The starting design is a 70-residue minibinder that sets one strand, a helix and the adjoining loops against its target, a LytTR family transcriptional regulator from Carboxylicivirga. All structures here are computed, and each substitution's effect is inferred from a predicted interface rather than measured.

Target: MKKSTLILECQNQVQRIKCQHIVYLQYQQGAIRIWLNNNTQKQHSKSLRVVEQSLPDNFVKINRNVIINLHYLSAYFKTSQKVVLENGVEFDVSRRNASPLLGKILLLT

Starting design: PPPIDPELYPNYVIIIKYKDGKLEVEIFQKGVEGVKEDVEEWVKDILDERDFEEAWVYDNGRLIREYVNQ

The binder's second strand runs beside target Y27 to G30, with binder E24 forming a salt bridge to target R64. Along the helix, binder D38 meets target S47 to R49, W42 rests against target Y27, R64 and N65, and the far end approaches target R95 and R96. Each mutant is made from, and compared with, the best design so far, called the working design.

Q: Binder E33, in a loop, only grazes target S47 and V50. Is the E33S mutant predicted to be a stronger binder?

A: No, it is predicted to bind about as well, and E33 stays. Serine makes the same glancing contacts, suggesting that the glutamate contributes little here.

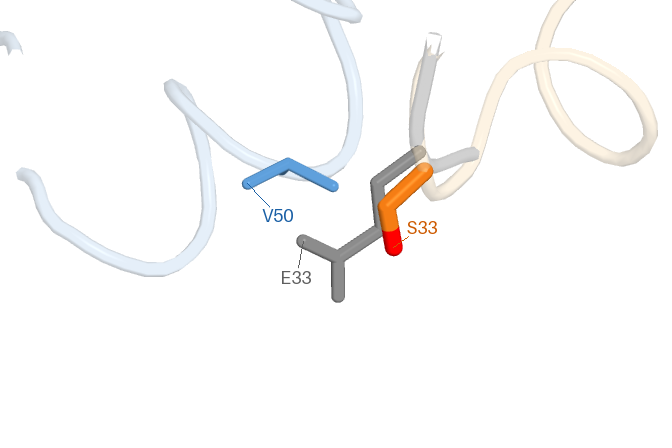
E33S near target V50, with the old side chain gray, the new one orange and target residues blue. Only one of the repeated predictions is pictured each time, with dashes for its possible hydrogen bonds; the text follows the consensus of the predictions, so the two can differ.

Q: Binder F28, on the second strand, lies against target Y27. Would F28Y help or hurt the modelled interaction?

A: Hurt. The mutant has no reliable placement on the target, perhaps because the added hydroxyl is hard to accommodate at this aromatic contact.

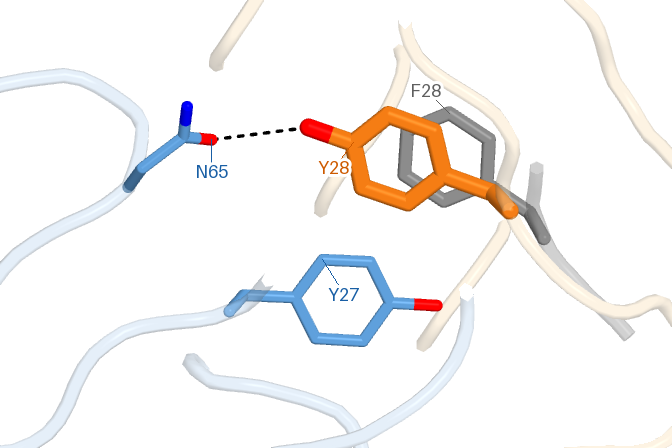
F28Y with target Y27 and N65.

Q: Binder D38 hydrogen-bonds to target S47 and the backbone of L48 and R49, W42 touches target Y27, R64 and N65, and E49 meets target S94 and R95. Would dropping the D38E/W42R/E49D mutant mean missing a better binder?

A: No, drop it; predicted binding declines, and the pose is uncertain. Resizing the acids could misplace their hydrogen bonds, and arginine may repel target R64, but these effects cannot be separated.

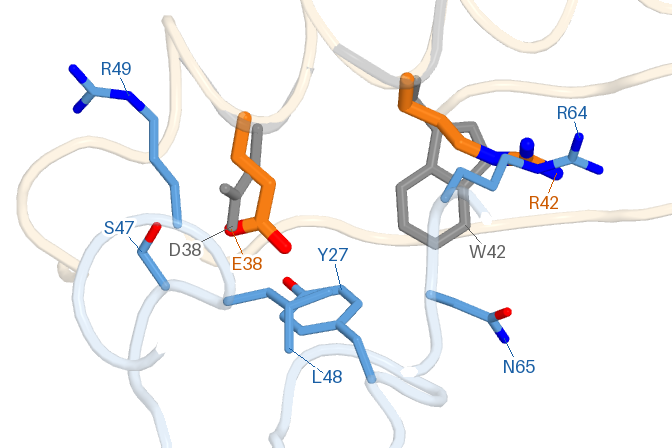
D38E and W42R laid onto the earlier pose, with target Y27, S47 to R49, R64 and N65.

Q: Binder Q29 brushes target G30 and S45, while K44 on the helix lies against the similarly charged target R96. If we swap in Q29K and K44L, does the binder hold on any differently?

A: Yes, it is predicted to hold on better, and this becomes the working design. Binder K29 settles against target G30, L44 still touches target R96, and E41 gains a salt bridge to target K61. Leucine plausibly removes repulsion while preserving contact, though either substitution could be responsible.

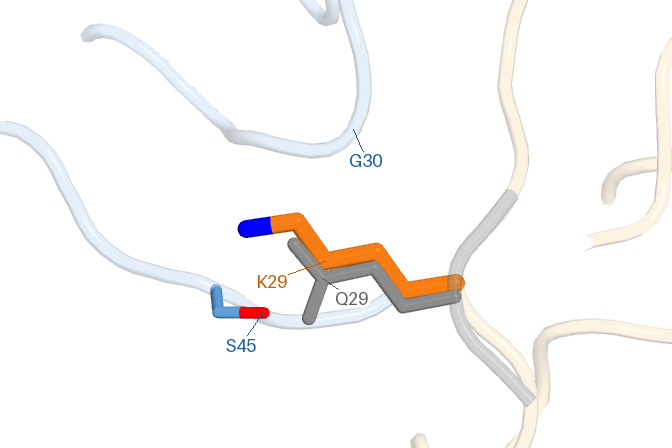
Q29K with target G30 and S45.

Q: Binder E41 pairs with target K61 and R96, loop residue R50 sits near target R95, and A55 on the third strand has no steady contact. Is the E41D/R50P/A55V mutant a stronger binder?

A: Yes, stronger in prediction, and all three carry forward. Binder D41 pairs with target R49 instead, P50 leans on target R95, and V55 stays off the interface. Binder D45 gains a hydrogen bond to target N97 but loses its packing against R96. Removing another positive charge near a target arginine may be part of the benefit.

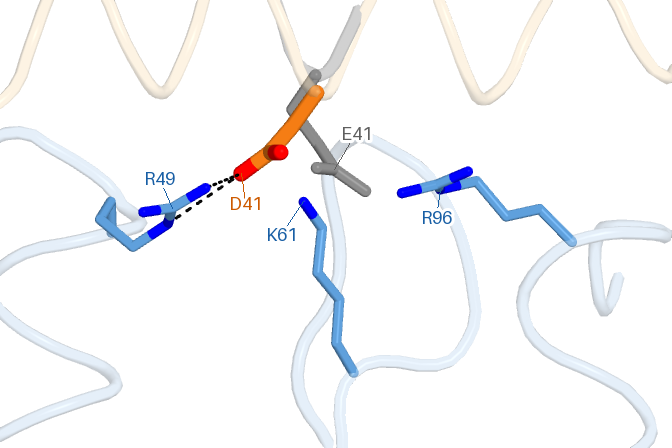
E41D with target R49, K61 and R96.

Q: Binder I27 hydrogen-bonds through its backbone to target Y27, and D41 pairs with target R49. Would I27V with D41N help or hurt?

A: Hurt, by a large predicted margin. Binder V27 bonds backbone to backbone with target G30, while N41 has no lasting contact. Neutralizing the acid removes a salt bridge, a likely contributor.

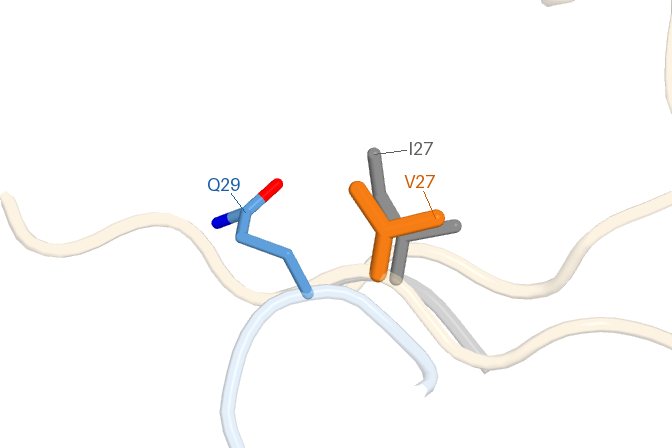
I27V with target Q29.

Q: Binder V32, in a loop, touches target K46 and S47, and W42 covers target Y27, R64 and N65. Would leaving out V32T/W42D mean missing a better binder?

A: No, predicted binding falls sharply, with no dependable pose. A small aspartate probably cannot replace tryptophan's broad surface, even beside an arginine, although the more polar threonine may also cost something.

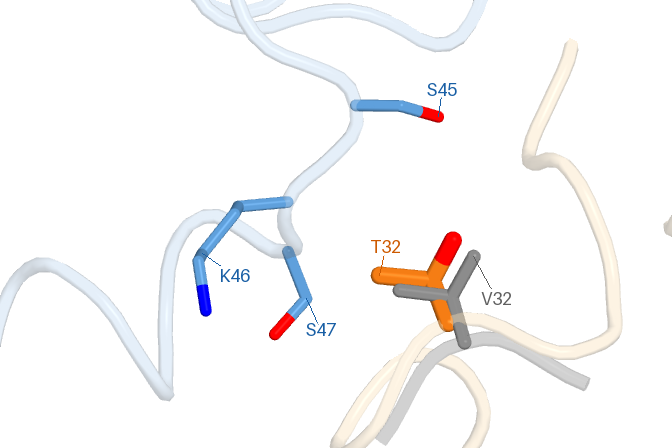
V32T with target S45, K46 and S47.

Q: Binder Y18, on the first strand, hydrogen-bonds to target R64. Does swapping in Y18F change the binder's hold?

A: Yes, the predicted hold improves, and F18 joins the working design. Without the hydroxyl, the ring only skims target R64, and binder I16 now rests against that arginine. Giving up the hydrogen bond may let the arginine settle better among its other partners.

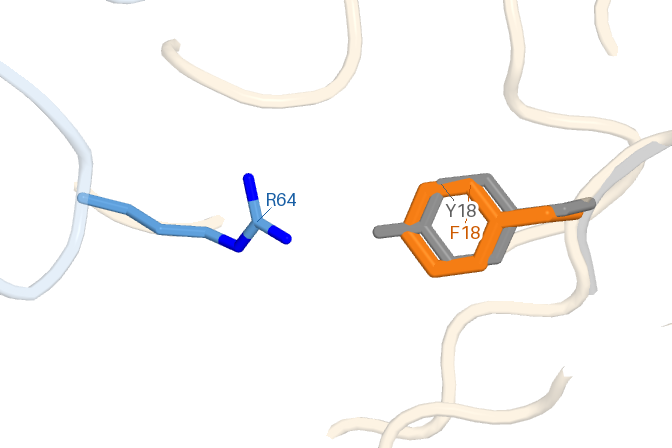
Y18F with target R64.

Q: Binder D41 pairs with target R49, while D45 pairs with target R64 and hydrogen-bonds to S94 and N97. Is the D41N/D45E mutant a stronger binder?

A: No, it is predicted to be weaker. Binder N41 hardly reaches target R49. E45 keeps the hydrogen bonds and touches target R64 and R96, but its salt bridge moves to target K61, and binder I16 and L44 lose their contacts. The missing charge and longer reach may both disturb the fit.

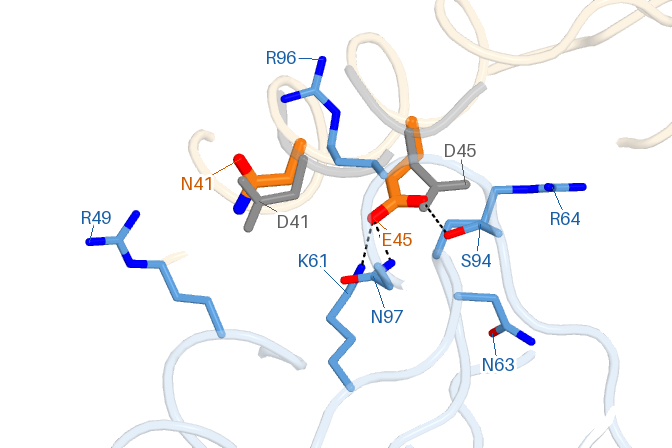
D45E and D41N with target residues including R49, K61, R64, S94 and N97.

Q: Binder E26 lies against target Y27 and Q28 and bonds to the backbone of target Q29 and G30; F28 touches target Y27, and E49 meets target S94 and R95. Would E26R/F28M/E49F help or hurt?

A: Hurt, severely, according to the prediction, which finds no convincing pose. Losing two hydrogen-bonding acids and adding a positive charge probably suits this basic surface poorly, though no single substitution can be blamed.

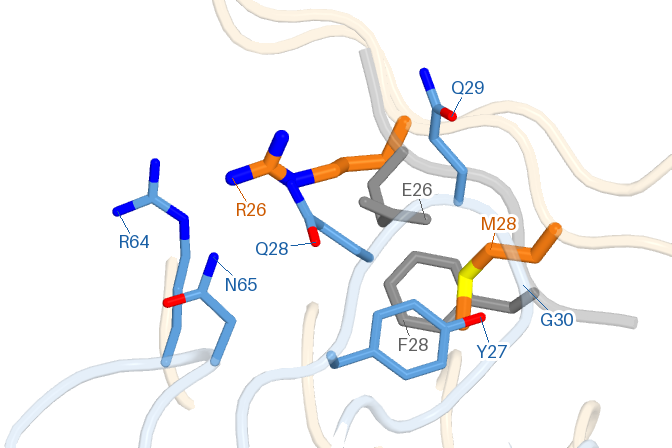
E26R and F28M with target Y27 to G30, R64 and N65.

Q: Binder K22, on the second strand, makes no steady target contact. Would skipping K22R mean missing a better binder?

A: No, predicted binding is about the same, so K22 stays. Arginine keeps the charge and also remains clear of the target, which likely explains the tie.

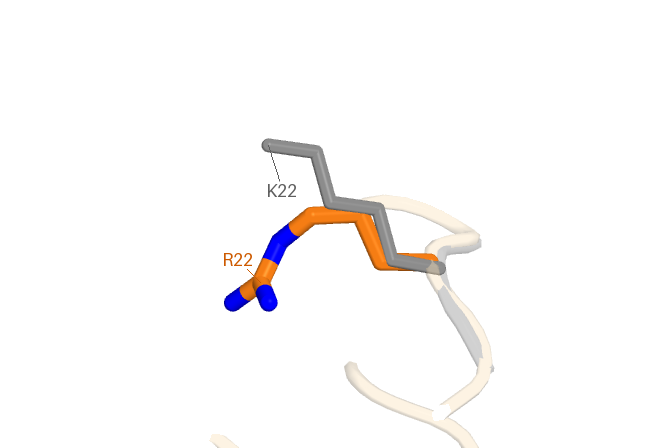
K22R, with no target residue close enough to draw.

Q: Binder I27 now hydrogen-bonds through its backbone to target Y27 and G30. If we swap in I27Q, does the binder hold on any differently?

A: Not really; the predicted hold is much as before, and I27 stays. Glutamine retains the bond to target Y27, though not to G30. The side chain may matter little because the backbone makes the contact.

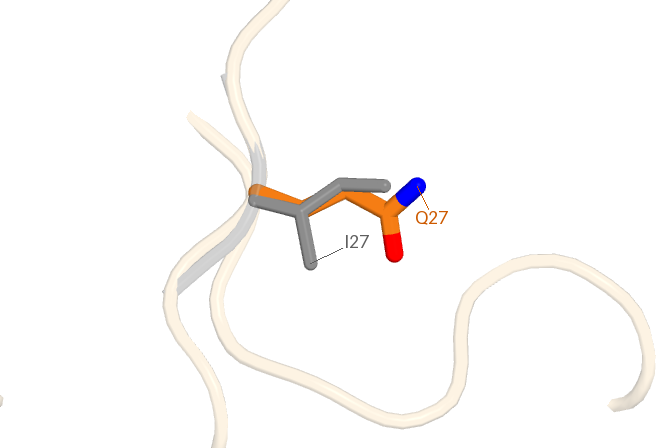
I27Q, with no target residue close enough to draw.

Q: Binder E24 forms a salt bridge with target R64. Is the E24A mutant a stronger binder?

A: No, it is predicted to be far weaker. Alanine makes no lasting contact, binder I16 leaves target R64, and binder G34 and D38 lose their hydrogen bonds to target S47. Such widespread losses from one substitution suggest that the salt bridge helps position the whole binder.

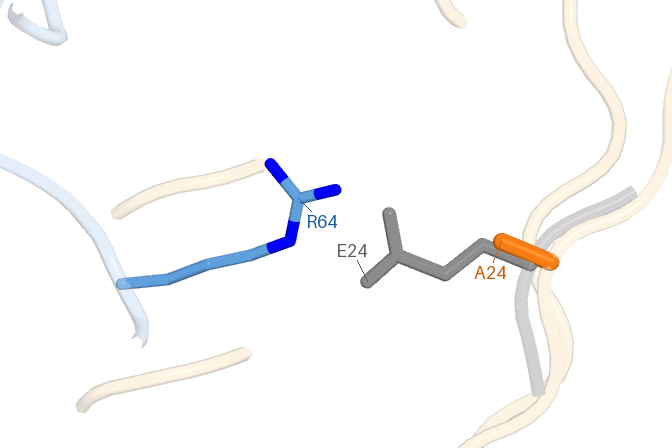
E24A with target R64.

Q: Binder E26 spans target Y27 to G30, F28 touches target Y27, and P50 rests on target R95. Would E26L/F28I/P50F help or hurt?

A: Hurt greatly, in the prediction, leaving the placement unresolved. Leucine cannot make glutamate's side-chain hydrogen bonds, and the other two substitutions reshape contact surfaces, so any of them might contribute.

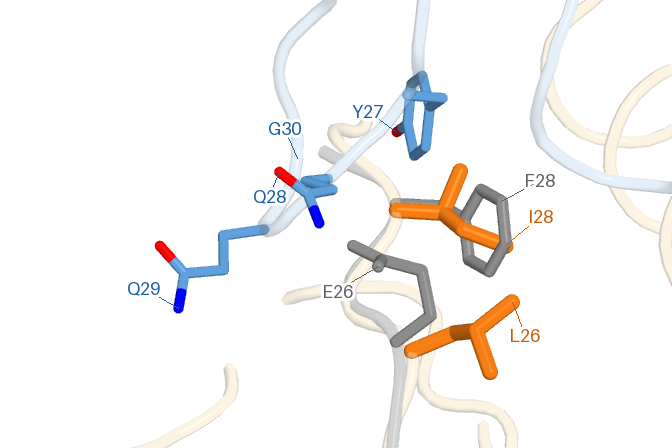
E26L and F28I laid onto the earlier pose, with target Y27 to G30.

Q: Binder E33 now rests on target V50, while E49 lies along target S94 and R95 and bonds to the latter's backbone. Would dropping E33D/E49Q mean missing a better binder?

A: No, drop it; predicted binding declines steeply. Binder D33 bonds through its backbone to target S47, and Q49 bonds to target R64. Binder G34 and D38 lose their bonds to target S47, and I16 leaves target R64. The new bonds seem to displace a better arrangement.

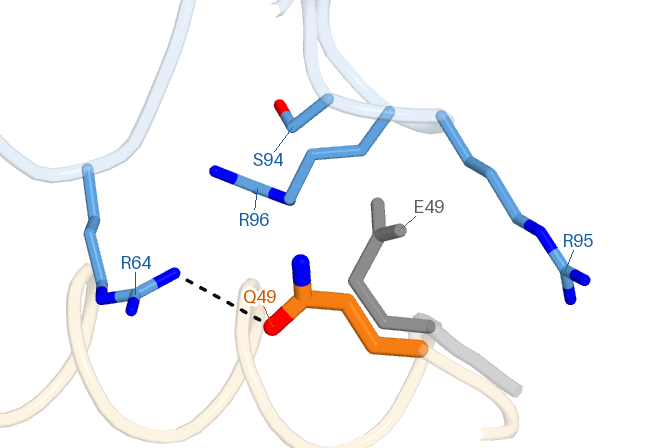
E49Q with target R64 and S94 to R96.

Q: Binder E33 touches target V50, the G34 backbone bonds to target S47, and D45 links target R64, S94 and N97. Does swapping in E33F/G34T/D45E change the hold?

A: Yes, much of the predicted hold is lost, and no trustworthy pose emerges. The loop may need glycine's flexibility, and D45E again appears in a setback, although neither is tested alone.

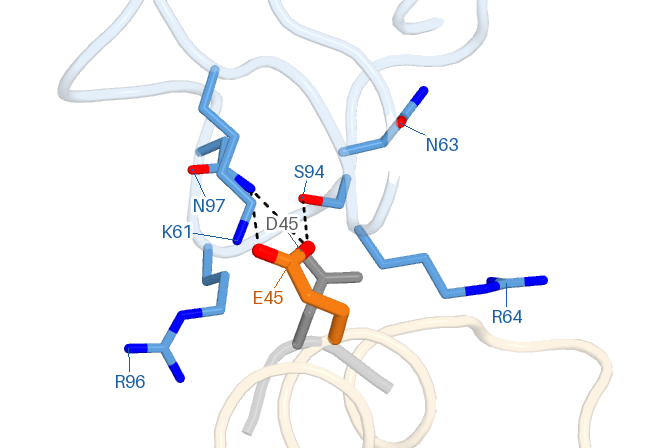
D45E with target K61, N63, R64, S94, R96 and N97.

Q: Binder F28 touches target Y27, K29 meets target G30 and hydrogen-bonds to S45, and E33 rests on target V50. Is the F28M/K29L/E33D mutant a stronger binder?

A: No, it is predicted to be much weaker. Binder M28 still touches target Y27, L29 makes only glancing contacts, and the D33 backbone bonds to target S47. As in the other E33D mutant, binder G34 and D38 lose their bonds to that serine, hinting at a disturbed loop. Binder D45 also loses its salt bridge, and new contacts from binder V25 and I46 apparently fail to compensate.

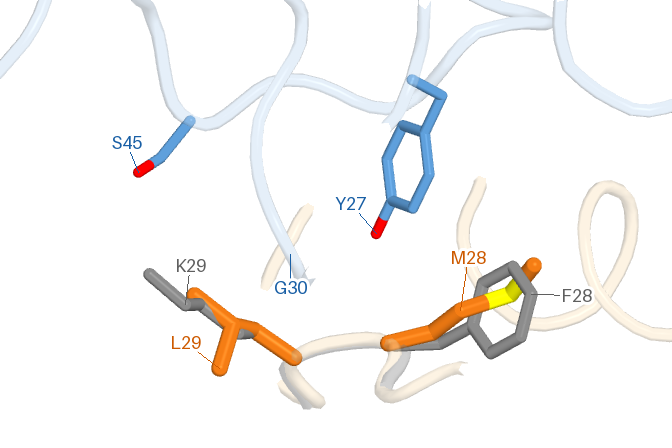
K29L and F28M with target Y27, G30 and S45.

Q: Binder V35, on the helix, grazes target S47, while L63 and I64 on the fourth strand have no steady contact. Would V35A/L63V/I64V help or hurt?

A: Help, the prediction says, and all three enter the working design. Binder A35 still only grazes target S47, and both valines stay off the interface. The contacts do not explain the gain; smaller side chains might subtly adjust the binder's own packing.

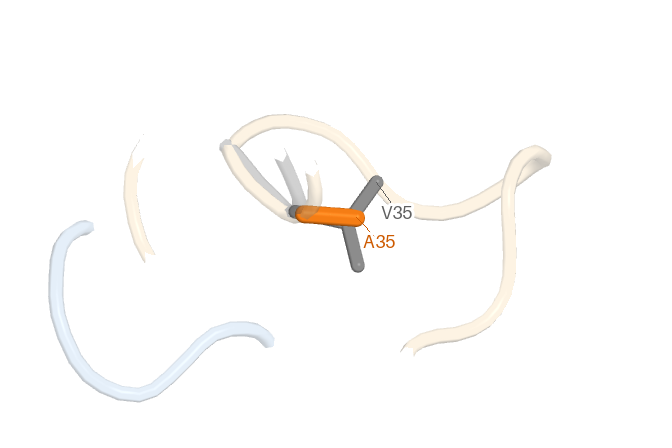
V35A, with no target residue close enough to draw.

Q: Binder E26 spans target Y27 to G30, the I27 backbone bonds to target Y27, and D48 pairs with target R96. Would omitting E26T/I27A/D48Q mean missing a better binder?

A: No, predicted binding is far poorer. Binder T26 touches only target Y27, Q48 meets target R96 without a salt bridge, and I16 leaves target R64. Binder A27 adds a backbone bond to target G30 and D41 gains a bridge to target R96, but the lost acidic contacts probably outweigh these.

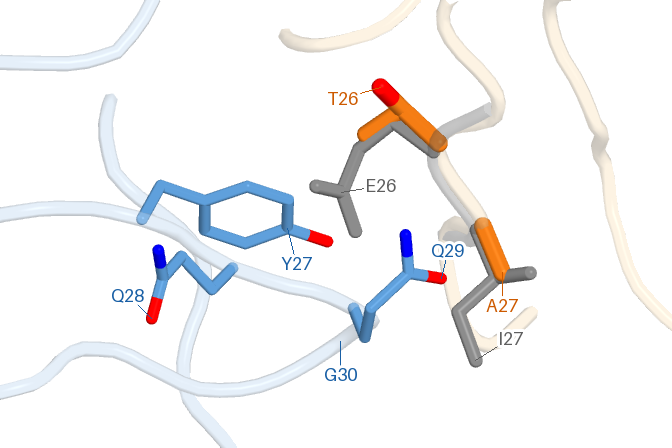
E26T and I27A with target Y27 to G30.

The best design overall carries Y18F, Q29K, V35A, E41D, K44L, R50P, A55V, L63V and I64V. It has a confidently modelled interface and is predicted to bind far better than the start.

Final design: PPPIDPELYPNYVIIIKFKDGKLEVEIFKKGVEGAKEDVEDWVLDILDEPDFEEVWVYDNGRVVREYVNQ

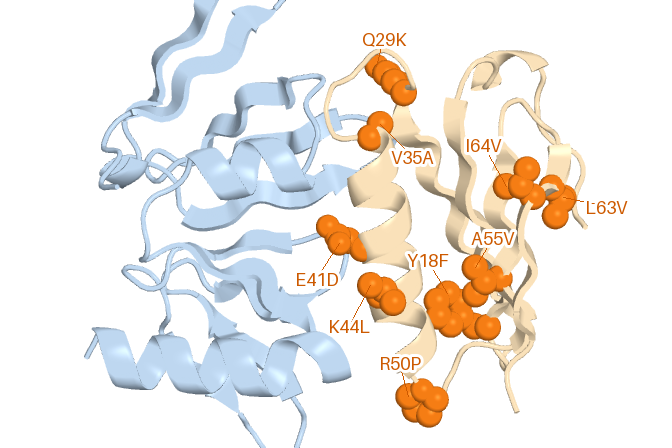
The final complex, with the target pale blue, the binder pale orange and side chains that differ from the start as orange spheres.

The predictions favor a binder that meets this arginine-rich surface with well-placed acids. The clearest case is binder E24, paired with target R64. Binder D41, D45 and D48 pair with target R49, R64 and R96 respectively, while binder E26, D38 and E49 hydrogen-bond to the target's backbone. Support for these six comes from combined substitutions, so their individual importance is less certain.

Around the acids, the predictions favor phenylalanine over tyrosine at binder positions 18 and 28. The best design also keeps the broad W42 against target Y27, R64 and N65, glycine at 34 beside target S47, and lysine at 29 reaching target S45, with the uncharged L44 and P50 against target R96 and R95. Binder positions 22, 27 and 33 tolerate arginine, glutamine and serine respectively. The changes to avoid appear to be neutralizing the interface acids, placing positive charge beside the target's arginines, replacing the aromatic rings of binder F28 and W42, and disturbing the hydrogen bonds around target S47.